# Designing a minibinder for coproporphyrin III ferrochelatase

The target is coproporphyrin III ferrochelatase from Bacilli, possibly one domain of it: MTKKKIGLLVMAYGTPRSLDEVEAYYTHIRRGRKPSPEALADLIRRYEAIGGISPLAKITEAQAQGLADELNKRYEQYEFKAYLGLKHITPFIEDAVAQMKQDGVDEAISIVLAPHYSTFSVKSYNERAHETAAKQGVTLYSVDSWYDEPKFIDYWAMQLKKISLYFQ

The starting binder is: VKKEDVVELFRQAKQMDPEEFDNNAEELYKEFFGDDSELLARVERFMIDAYEDLSIFNEEDLEELADDMLEFLED

This is the structural model for those sequences.
């Protein structure tokens, strides 16, 4: 039997992967306005002071893959594939949803990865994700408060049951 | 609403951690914009996107963001 493919949209703020990406990253945060040479140099110095680019990008990717691996172990009728969707750097949330459609993934769940997040920030990520999912034809279910939720897998299982009933 | 007041709003929000912001945001907006529920809803709409960005912004960035908010509120 062919497993049903479910996208796992993992959303985060994003971080540059190399110093070459810092200007584009800061410009995007500044709503399209390039930083002054002085402001850009200051941000680059801050990255250099911590030993270059933060390992956060690799950690975020590993967390996303780890979640997909755990879900694949637990739910044999599904095939979960992780997709990273970032606020301020590629791959953007919209790029991640586009890649799901290219991969033949029409249904997804989403989470917001933040060590310390406000409920308002989570709303912003979820609204953006749902807007692009609707435009691109992906059925999306968002997990709102998983960060400290010890029963995330059980919550997600309940969401999958709702999805199954919807398509019957 | 004056630009300098909007910049001060951002400075105060920037100093709040996420829990503090969740608990105090509505009263913070009222302090600067008054008690017009339609205006406050538009302020909230802007801030749910912008709050997370404030930590990286310097003073020049906050002044430019204030122009963005004022333009948004006029629409």
């Amino acid at each position: 039997m062919t497993k049903k493919k479910i996208g796992l949209l993992v959303m985060a703020y994003g971080t540059p992967r190399s110093l070459d990406e810092v200007e584009a990253y800061y410009t995007h945060i500044r709503r399209g306005r390039k930083p002054s040479p002085e402001a850009l140099a200051d941000l680059i110095r801050r990255y250099e002071a911590i030993g270059g680019i933060s390992p956060l990008a690799k950690i975020t990717e590993a967390q996303a893959q780890g979640l997909a691996d755990e879900l694949n172990k637990r739910y044999e009728q599904y095939e979960f594939k992780a997709y990273l969707g970032l606020k301020h750097i590629t791959p953007f949330i919209e790029d991640a949803v586009a890649q799901m459609k290219q991969d033949g993934v029409d249904e997804a769940i989403s989470i917001v990865l933040a060590p310390h997040y406000s409920t308002f920030s989570v709303k912003s990520y979820n609204e953006r994700a749902h807007e692009t999912a609707a435009k691109q034809g992906v059925t999306l279910y968002s997990v709102d408060s998983w960060y400290d939720e010890p029963k995330f897998i059980d919550y997600w299982a309940m969401q999958l049951k709702k999805i199954s009933l919807y398509f019957q | 609403v004056k630009k300098e007041d909007v910049v001060e709003l951002f400075r105060q929000a920037k100093q709040m951690d996420p829990e503090e912001f969740d608990n105090n945001a509505e009263e913070l907006y009222k302090e600067f914009f008054g008690d017009d529920s339609e205006l406050l809803a538009r302020v909230e709409r802007f801030m749910i996107d912008a709050y997370e960005d404030l930590s990286i912004f310097n003073e020049e960035d906050l002044e430019e963001l204030a122009d963005d908010m004022l333009e948004f509120l006029e629409d």

Every verdict on binding comes from a prediction, with structures and outcomes alike computed rather than measured.

## Variant 1

With the starting binder as the reference, what follows from changing its arginine 42 to lysine and glutamate 64 to leucine?

Predicted affinity stays about the same, so the reference stands. Position 42, in helix 3, makes no steady contact either way. In helix 4, Leu64 gives up salt bridges to target Arg30 and Arg33 but still packs against Arg33, suggesting that those bridges are dispensable.

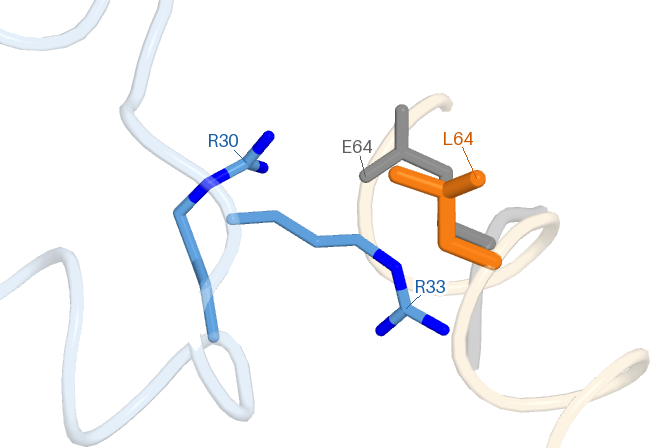
Glutamate 64 to leucine beside target Arg30 and Arg33, with the old side chain gray, the new one orange and target residues blue. The close-ups each come from a single predicted structure, whose polar contacts are dashed; a bond that most other predictions lack is treated as absent in the text.

## Variant 2

How does the binder fare with glutamate 44 to lysine, isoleucine 48 to arginine and aspartate 68 to asparagine?

It is predicted to bind worse. In helix 3, Arg48 keeps contact with target Phe120 and adds a salt bridge to Glu127, but Lys44 leaves Phe120. Neutral Asn68, in helix 4, loses the bridge to target Arg33. The losses may outweigh the gain.

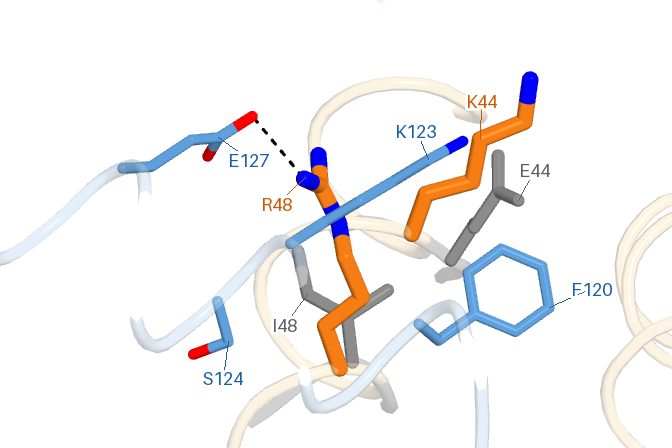
Isoleucine 48 to arginine and glutamate 44 to lysine, with target Phe120, Lys123 and Glu127.

## Variant 3

What comes of proline 18 to glycine, serine 55 to glutamate and leucine 73 to valine?

These replacements are expected to enhance affinity, and the variant becomes the reference. In helix 3, Glu55 hydrogen-bonds to target His116, where serine had no steady partner. Gly18, in helix 2, only grazes the target's His116 to Ser118 loop that proline packed against, and position 73 remains uninvolved. The new bond may help, but no replacement can be credited alone.

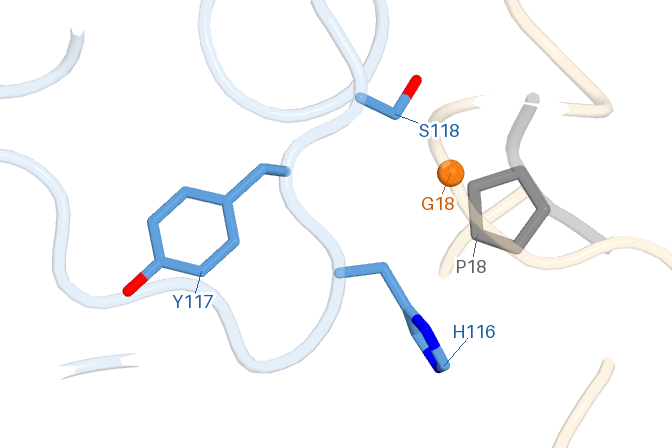
Proline 18 to glycine beside target His116, Tyr117 and Ser118.

## Variant 4

What happens with glutamate 44 to tyrosine, aspartate 53 to isoleucine and phenylalanine 57 to aspartate?

A much weaker binder is expected, and its placement is too uncertain to read new contacts. In the reference, helix 3's Asp53 hydrogen-bonds to target Tyr13 and His88 and pairs with Lys87, none of which an isoleucine side chain can do. Glu44 rests on target Phe120, and the loop residue Phe57 on Ile29 and Arg30. Exchanging polar and nonpolar character at these sites plausibly spoils the fit.

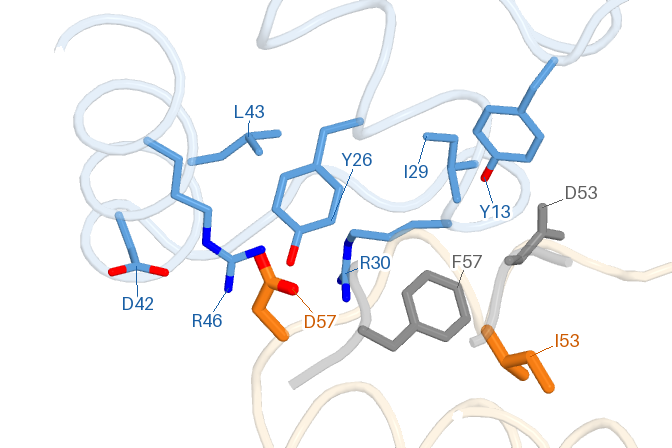
Aspartate 53 to isoleucine and phenylalanine 57 to aspartate, laid onto the reference pose near target Tyr13, Ile29 and Arg30.

## Variant 5

What is the effect of phenylalanine 21 to leucine, aspartate 22 to asparagine and isoleucine 56 to glycine?

Predicted binding is worse, and the binder shifts. In helix 2, Leu21 still touches target Phe120, while Asn22 trades hydrogen bonds with Ser118 and Thr119 for one with Lys123. Gly56 lacks the side chain that packed helix 3 against target Ile29 and Leu43. Either loss could loosen the fit.

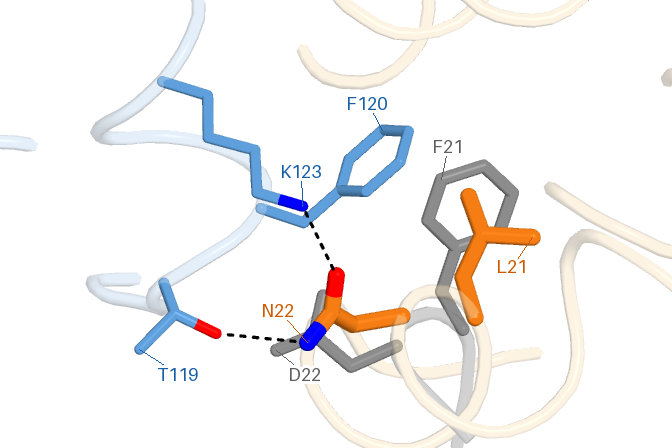
Aspartate 22 to asparagine and phenylalanine 21 to leucine near target Thr119, Phe120 and Lys123, with the old binder laid onto the new pose.

## Variant 6

How do glutamate 52 to aspartate and aspartate 53 to threonine, both in helix 3, affect binding?

They are expected to reduce affinity sharply. The shorter Asp52 keeps the salt bridge to target Lys87 but no longer hydrogen-bonds to Tyr125. Thr53 still packs against target Ile29 but loses Tyr13, His88 and Lys87. This polar cluster seems to need both reach and charge.

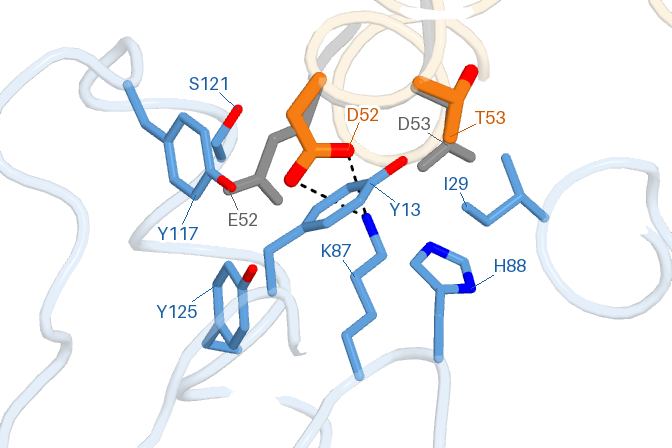
Glutamate 52 to aspartate and aspartate 53 to threonine, with target Tyr13, Lys87, His88 and Tyr125.

## Variant 7

What about phenylalanine 21 to leucine, arginine 45 to lysine and isoleucine 48 to valine?

The variant is predicted to bind about as well as the reference, which stays. Leu21 leaves target Phe120, though Val48 still covers it. In helix 3, Lys45 loses the bridge to target Glu127 but also avoids arginine's closeness to positive Lys123, so these effects may cancel.

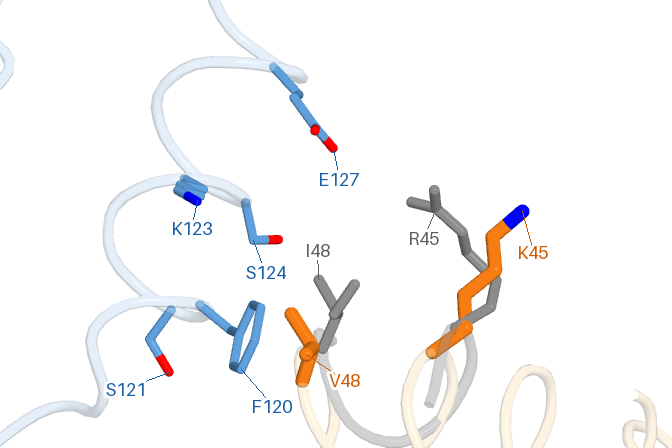
Isoleucine 48 to valine and arginine 45 to lysine, with target Phe120, Lys123 and Glu127.

## Variant 8

What results from aspartate 49 to glycine and alanine 50 to serine in helix 3?

The result is expected to be a weaker binder. Gly49 keeps the backbone hydrogen bond to target Lys87 but loses the salt bridge to Arg31, which Ser50, like alanine, only brushes. Binder Asp68 picks up a bridge to Arg31, apparently without making up the loss. Glycine may also destabilize the helix.

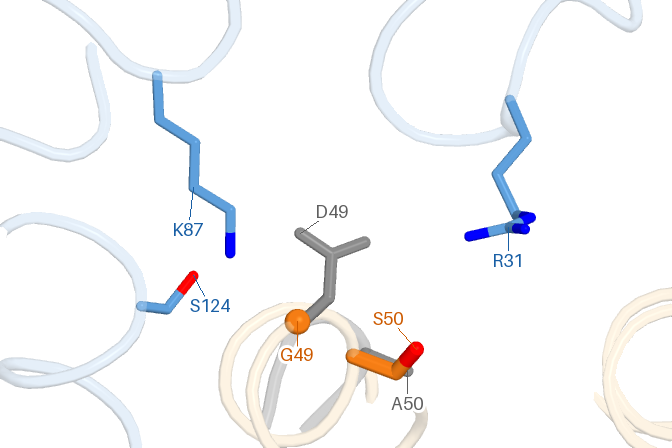
Aspartate 49 to glycine and alanine 50 to serine, with target Arg31 and Lys87.

## Variant 9

How does helix 3 respond to phenylalanine 46 to leucine, tyrosine 51 to phenylalanine and glutamate 52 to tyrosine?

Predicted binding is far worse, with no reliable placement on the target. In the reference, Phe46 packs against target Arg31 and Tyr51 against Ser118. Bulky, neutral Tyr52 cannot reproduce glutamate's salt bridge to target Lys87, a likely but unproven cause.

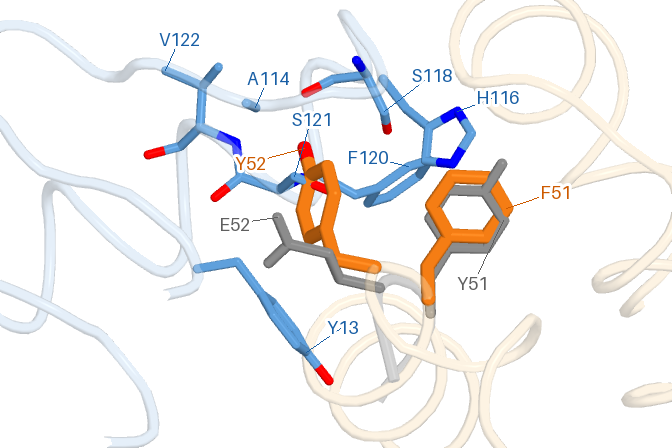
Glutamate 52 to tyrosine and tyrosine 51 to phenylalanine, laid onto the reference pose near target Tyr13, Ser118 and Phe120.

## Variant 10

Where do aspartate 22 to tyrosine, tyrosine 51 to isoleucine and glutamate 52 to glutamine leave the binder?

It is expected to be much weaker. Gln52 still hydrogen-bonds to target Tyr125 but has no charge to pair with Lys87. Tyr22 packs against target Thr119 and Phe120 without aspartate's hydrogen bonds, and Ile51 leaves Ser118. Packing seems a poor substitute for these polar links.

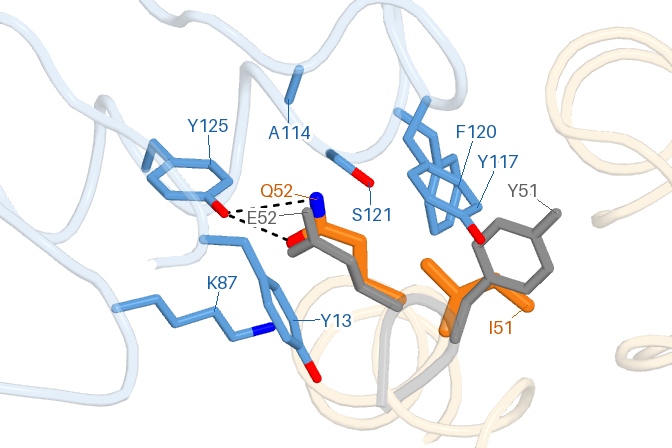
Glutamate 52 to glutamine and tyrosine 51 to isoleucine, with target Tyr13, Lys87, Phe120 and Tyr125.

## Variant 11

What follows from arginine 45 to asparagine, glutamate 55 to alanine and leucine 65 to phenylalanine?

Together they are expected to reduce affinity. Asn45 and Ala55 lose their links to target Glu127 and His116, respectively. In helix 4, Phe65 packs against target Arg31 as leucine did, while binder Phe46 loses that contact. The larger ring may disturb this patch, though its effect is not isolated.

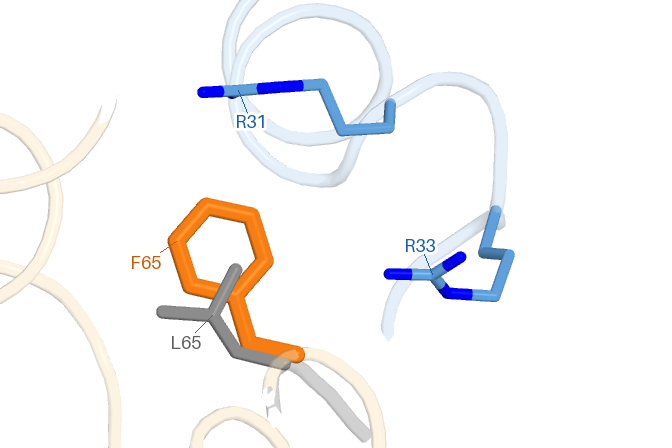
Leucine 65 to phenylalanine beside target Arg31 and Arg33.

## Variant 12

What if phenylalanine 57 to histidine accompanies leucine 65 to phenylalanine?

This pair is predicted to bind worse. His57 keeps contact with target Ile29 but not Arg30, Phe65 stays on Arg31, and binder Asp61 loses its hydrogen bond to target Tyr26. Polar histidine may suit the nonpolar Ile29 poorly, or the bulk at 65 may be responsible.

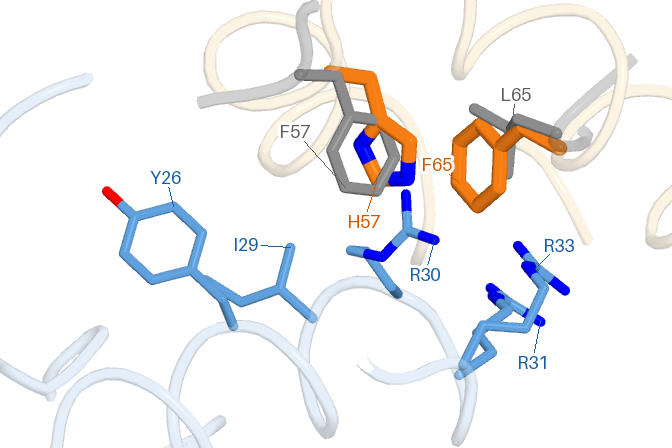
Phenylalanine 57 to histidine and leucine 65 to phenylalanine, with target Tyr26, Ile29, Arg30 and Arg31.

## Variant 13

How do glutamate 44 to phenylalanine, aspartate 49 to lysine and glutamate 55 to tyrosine play out?

A weaker binder is expected. Phe44 still packs against target Phe120, and Tyr55 touches His116 without hydrogen-bonding to it. Lys49 keeps the backbone bond to target Lys87 but loses the Arg31 salt bridge. As with Gly49, the missing negative charge probably contributes.

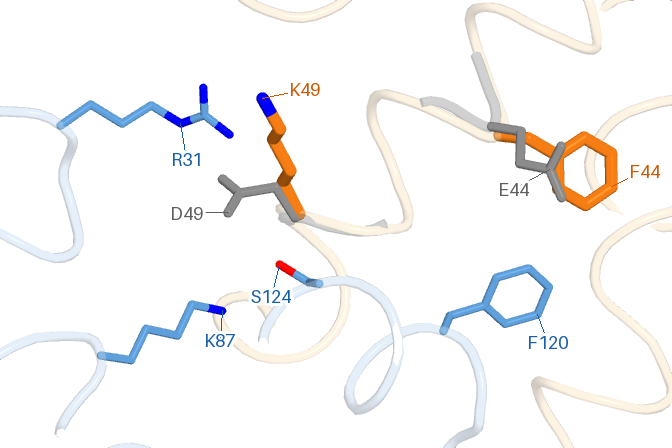
Aspartate 49 to lysine and glutamate 44 to phenylalanine, with target Arg31, Lys87 and Phe120.

## Variant 14

What is the outcome of phenylalanine 46 to tyrosine, glutamate 64 to arginine and leucine 65 to lysine?

Predicted affinity falls steeply. Arg64 loses target Arg30 and Arg33, Lys65 leaves Arg31, and Tyr46 only skims it. Since neutral Leu64 is tolerated, the likelier problems are lost packing and repulsion between the new positive charges and the target's arginines.

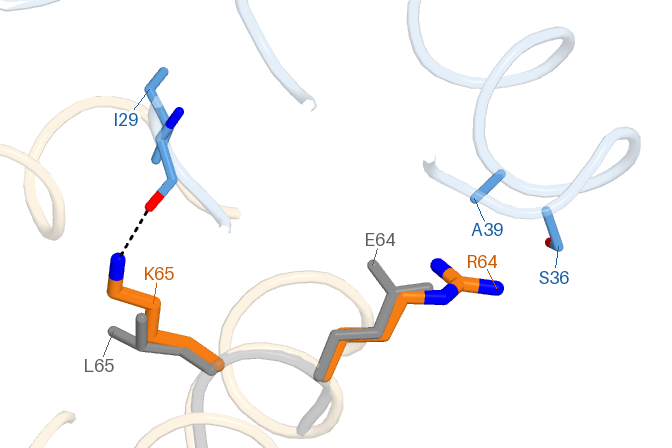
Glutamate 64 to arginine and leucine 65 to lysine near target Ile29, Ser36 and Ala39, with the old binder laid onto the new pose.

## Variant 15

What do glutamate 52 to glutamine and aspartate 61 to glutamate bring?

The binder is predicted to bind far worse, in a shifted position. Gln52 leaves target Tyr13, Lys87 and Tyr125. In helix 4, Glu61 trades a hydrogen bond to target Tyr26 and a bridge to Arg30 for packing on Tyr26 and a bridge to Arg46. Neutralizing position 52 again looks costly, though the longer Glu61 may contribute.

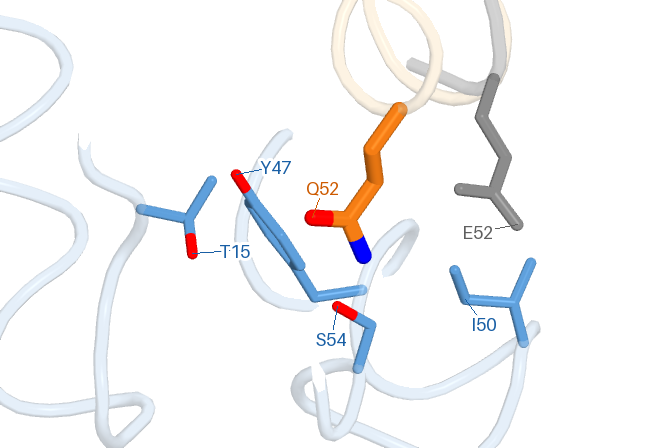
Glutamate 52 to glutamine near target Thr15, Ile50 and Ser54, with the old binder laid onto the new pose.

## Variant 16

What happens on changing arginine 45 to glutamate and glutamate 55 to proline?

Expected affinity is essentially unchanged, and the reference stays. Glu45 has no steady partner, and Pro55 gives up the hydrogen bond to target His116. Neither original contact appears essential, so they are doubtful explanations for variants 3 and 11.

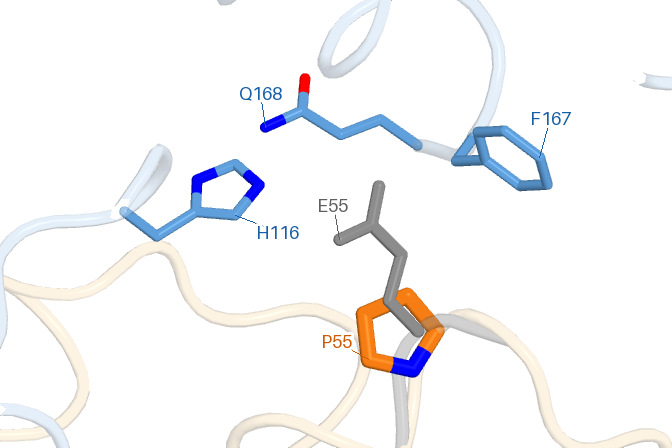
Glutamate 55 to proline, with target His116, Phe167 and Gln168.

## Variant 17

How does the binder fare with glutamate 52 to glycine and aspartate 61 to glutamine?

It is expected to be a far weaker binder. Gly52 has no side chain to reach target Tyr13, Lys87 or Tyr125. Gln61 loses the Arg30 bridge and only grazes Tyr26. Removing both acids probably loosens two anchors at once.

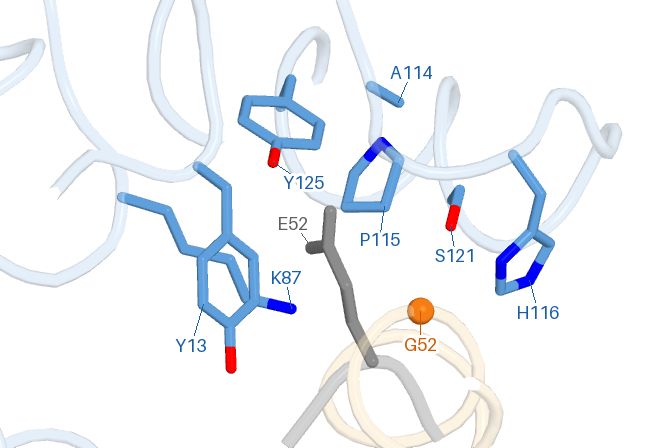
Glutamate 52 to glycine, with target Tyr13, Lys87 and Tyr125.

## Variant 18

What comes of tyrosine 29 to phenylalanine and phenylalanine 57 to leucine?

The variant is predicted to bind better and becomes the reference. In helix 2, Phe29 packs against target Phe120, where tyrosine made no steady contact, and binder Met47 joins it. Leu57 keeps target Ile29 while releasing Arg30, and binder Ile56 gains target Tyr13. Fuller nonpolar enclosure of Phe120 may explain the gain, though the replacements are not separated.

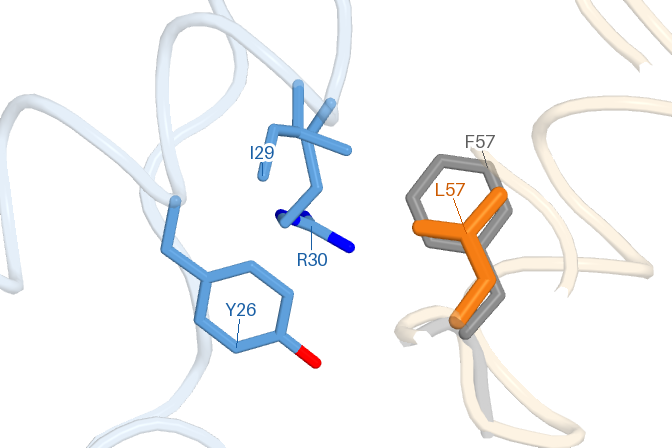
Phenylalanine 57 to leucine, with target Tyr26, Ile29 and Arg30.

## What the predictions favor

Variant 18, which also carries the replacements of variant 3, is the best overall and is predicted to bind far better than the start, with a confidently modelled interface: VKKEDVVELFRQAKQMDGEEFDNNAEELFKEFFGDDSELLARVERFMIDAYEDLEILNEEDLEELADDMLEFVED

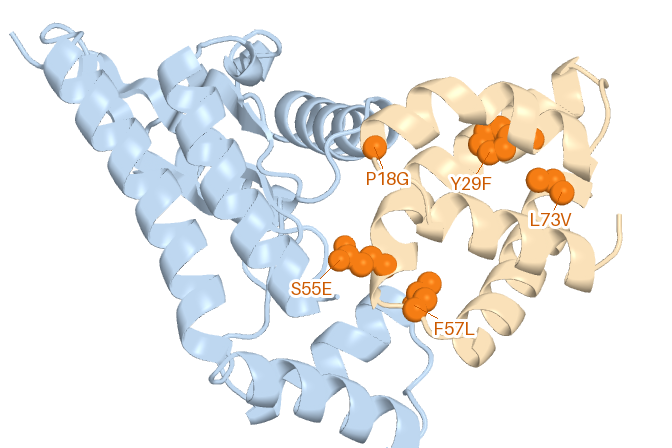
The final complex, with the target pale blue, the binder pale orange and side chains that differ from the start as orange spheres.

The predictions favor keeping binder Glu52 and Asp53 against target Tyr13, Lys87, His88 and Tyr125. Every variant that alters either is expected to be much weaker, although each carries more than one replacement. They also favor binder Asp22 for hydrogen bonds to target Thr119, Asp49 for pairing with Arg31, and Asp61 for Tyr26 and Arg30.

Nonpolar side chains suit the rest: binder Phe21, Ala25, Phe29, Met47 and Ile48 around target Phe120, Ile56 and Leu57 against Ile29, and Phe46 and Leu65 against Arg31. Positions 45, 55 and 64 tolerate some change.

The changes to avoid, on these predictions, are shortening or neutralizing the central acids, putting positive charges opposite the target's arginines, placing polar residues at 57 and enlarging Leu65.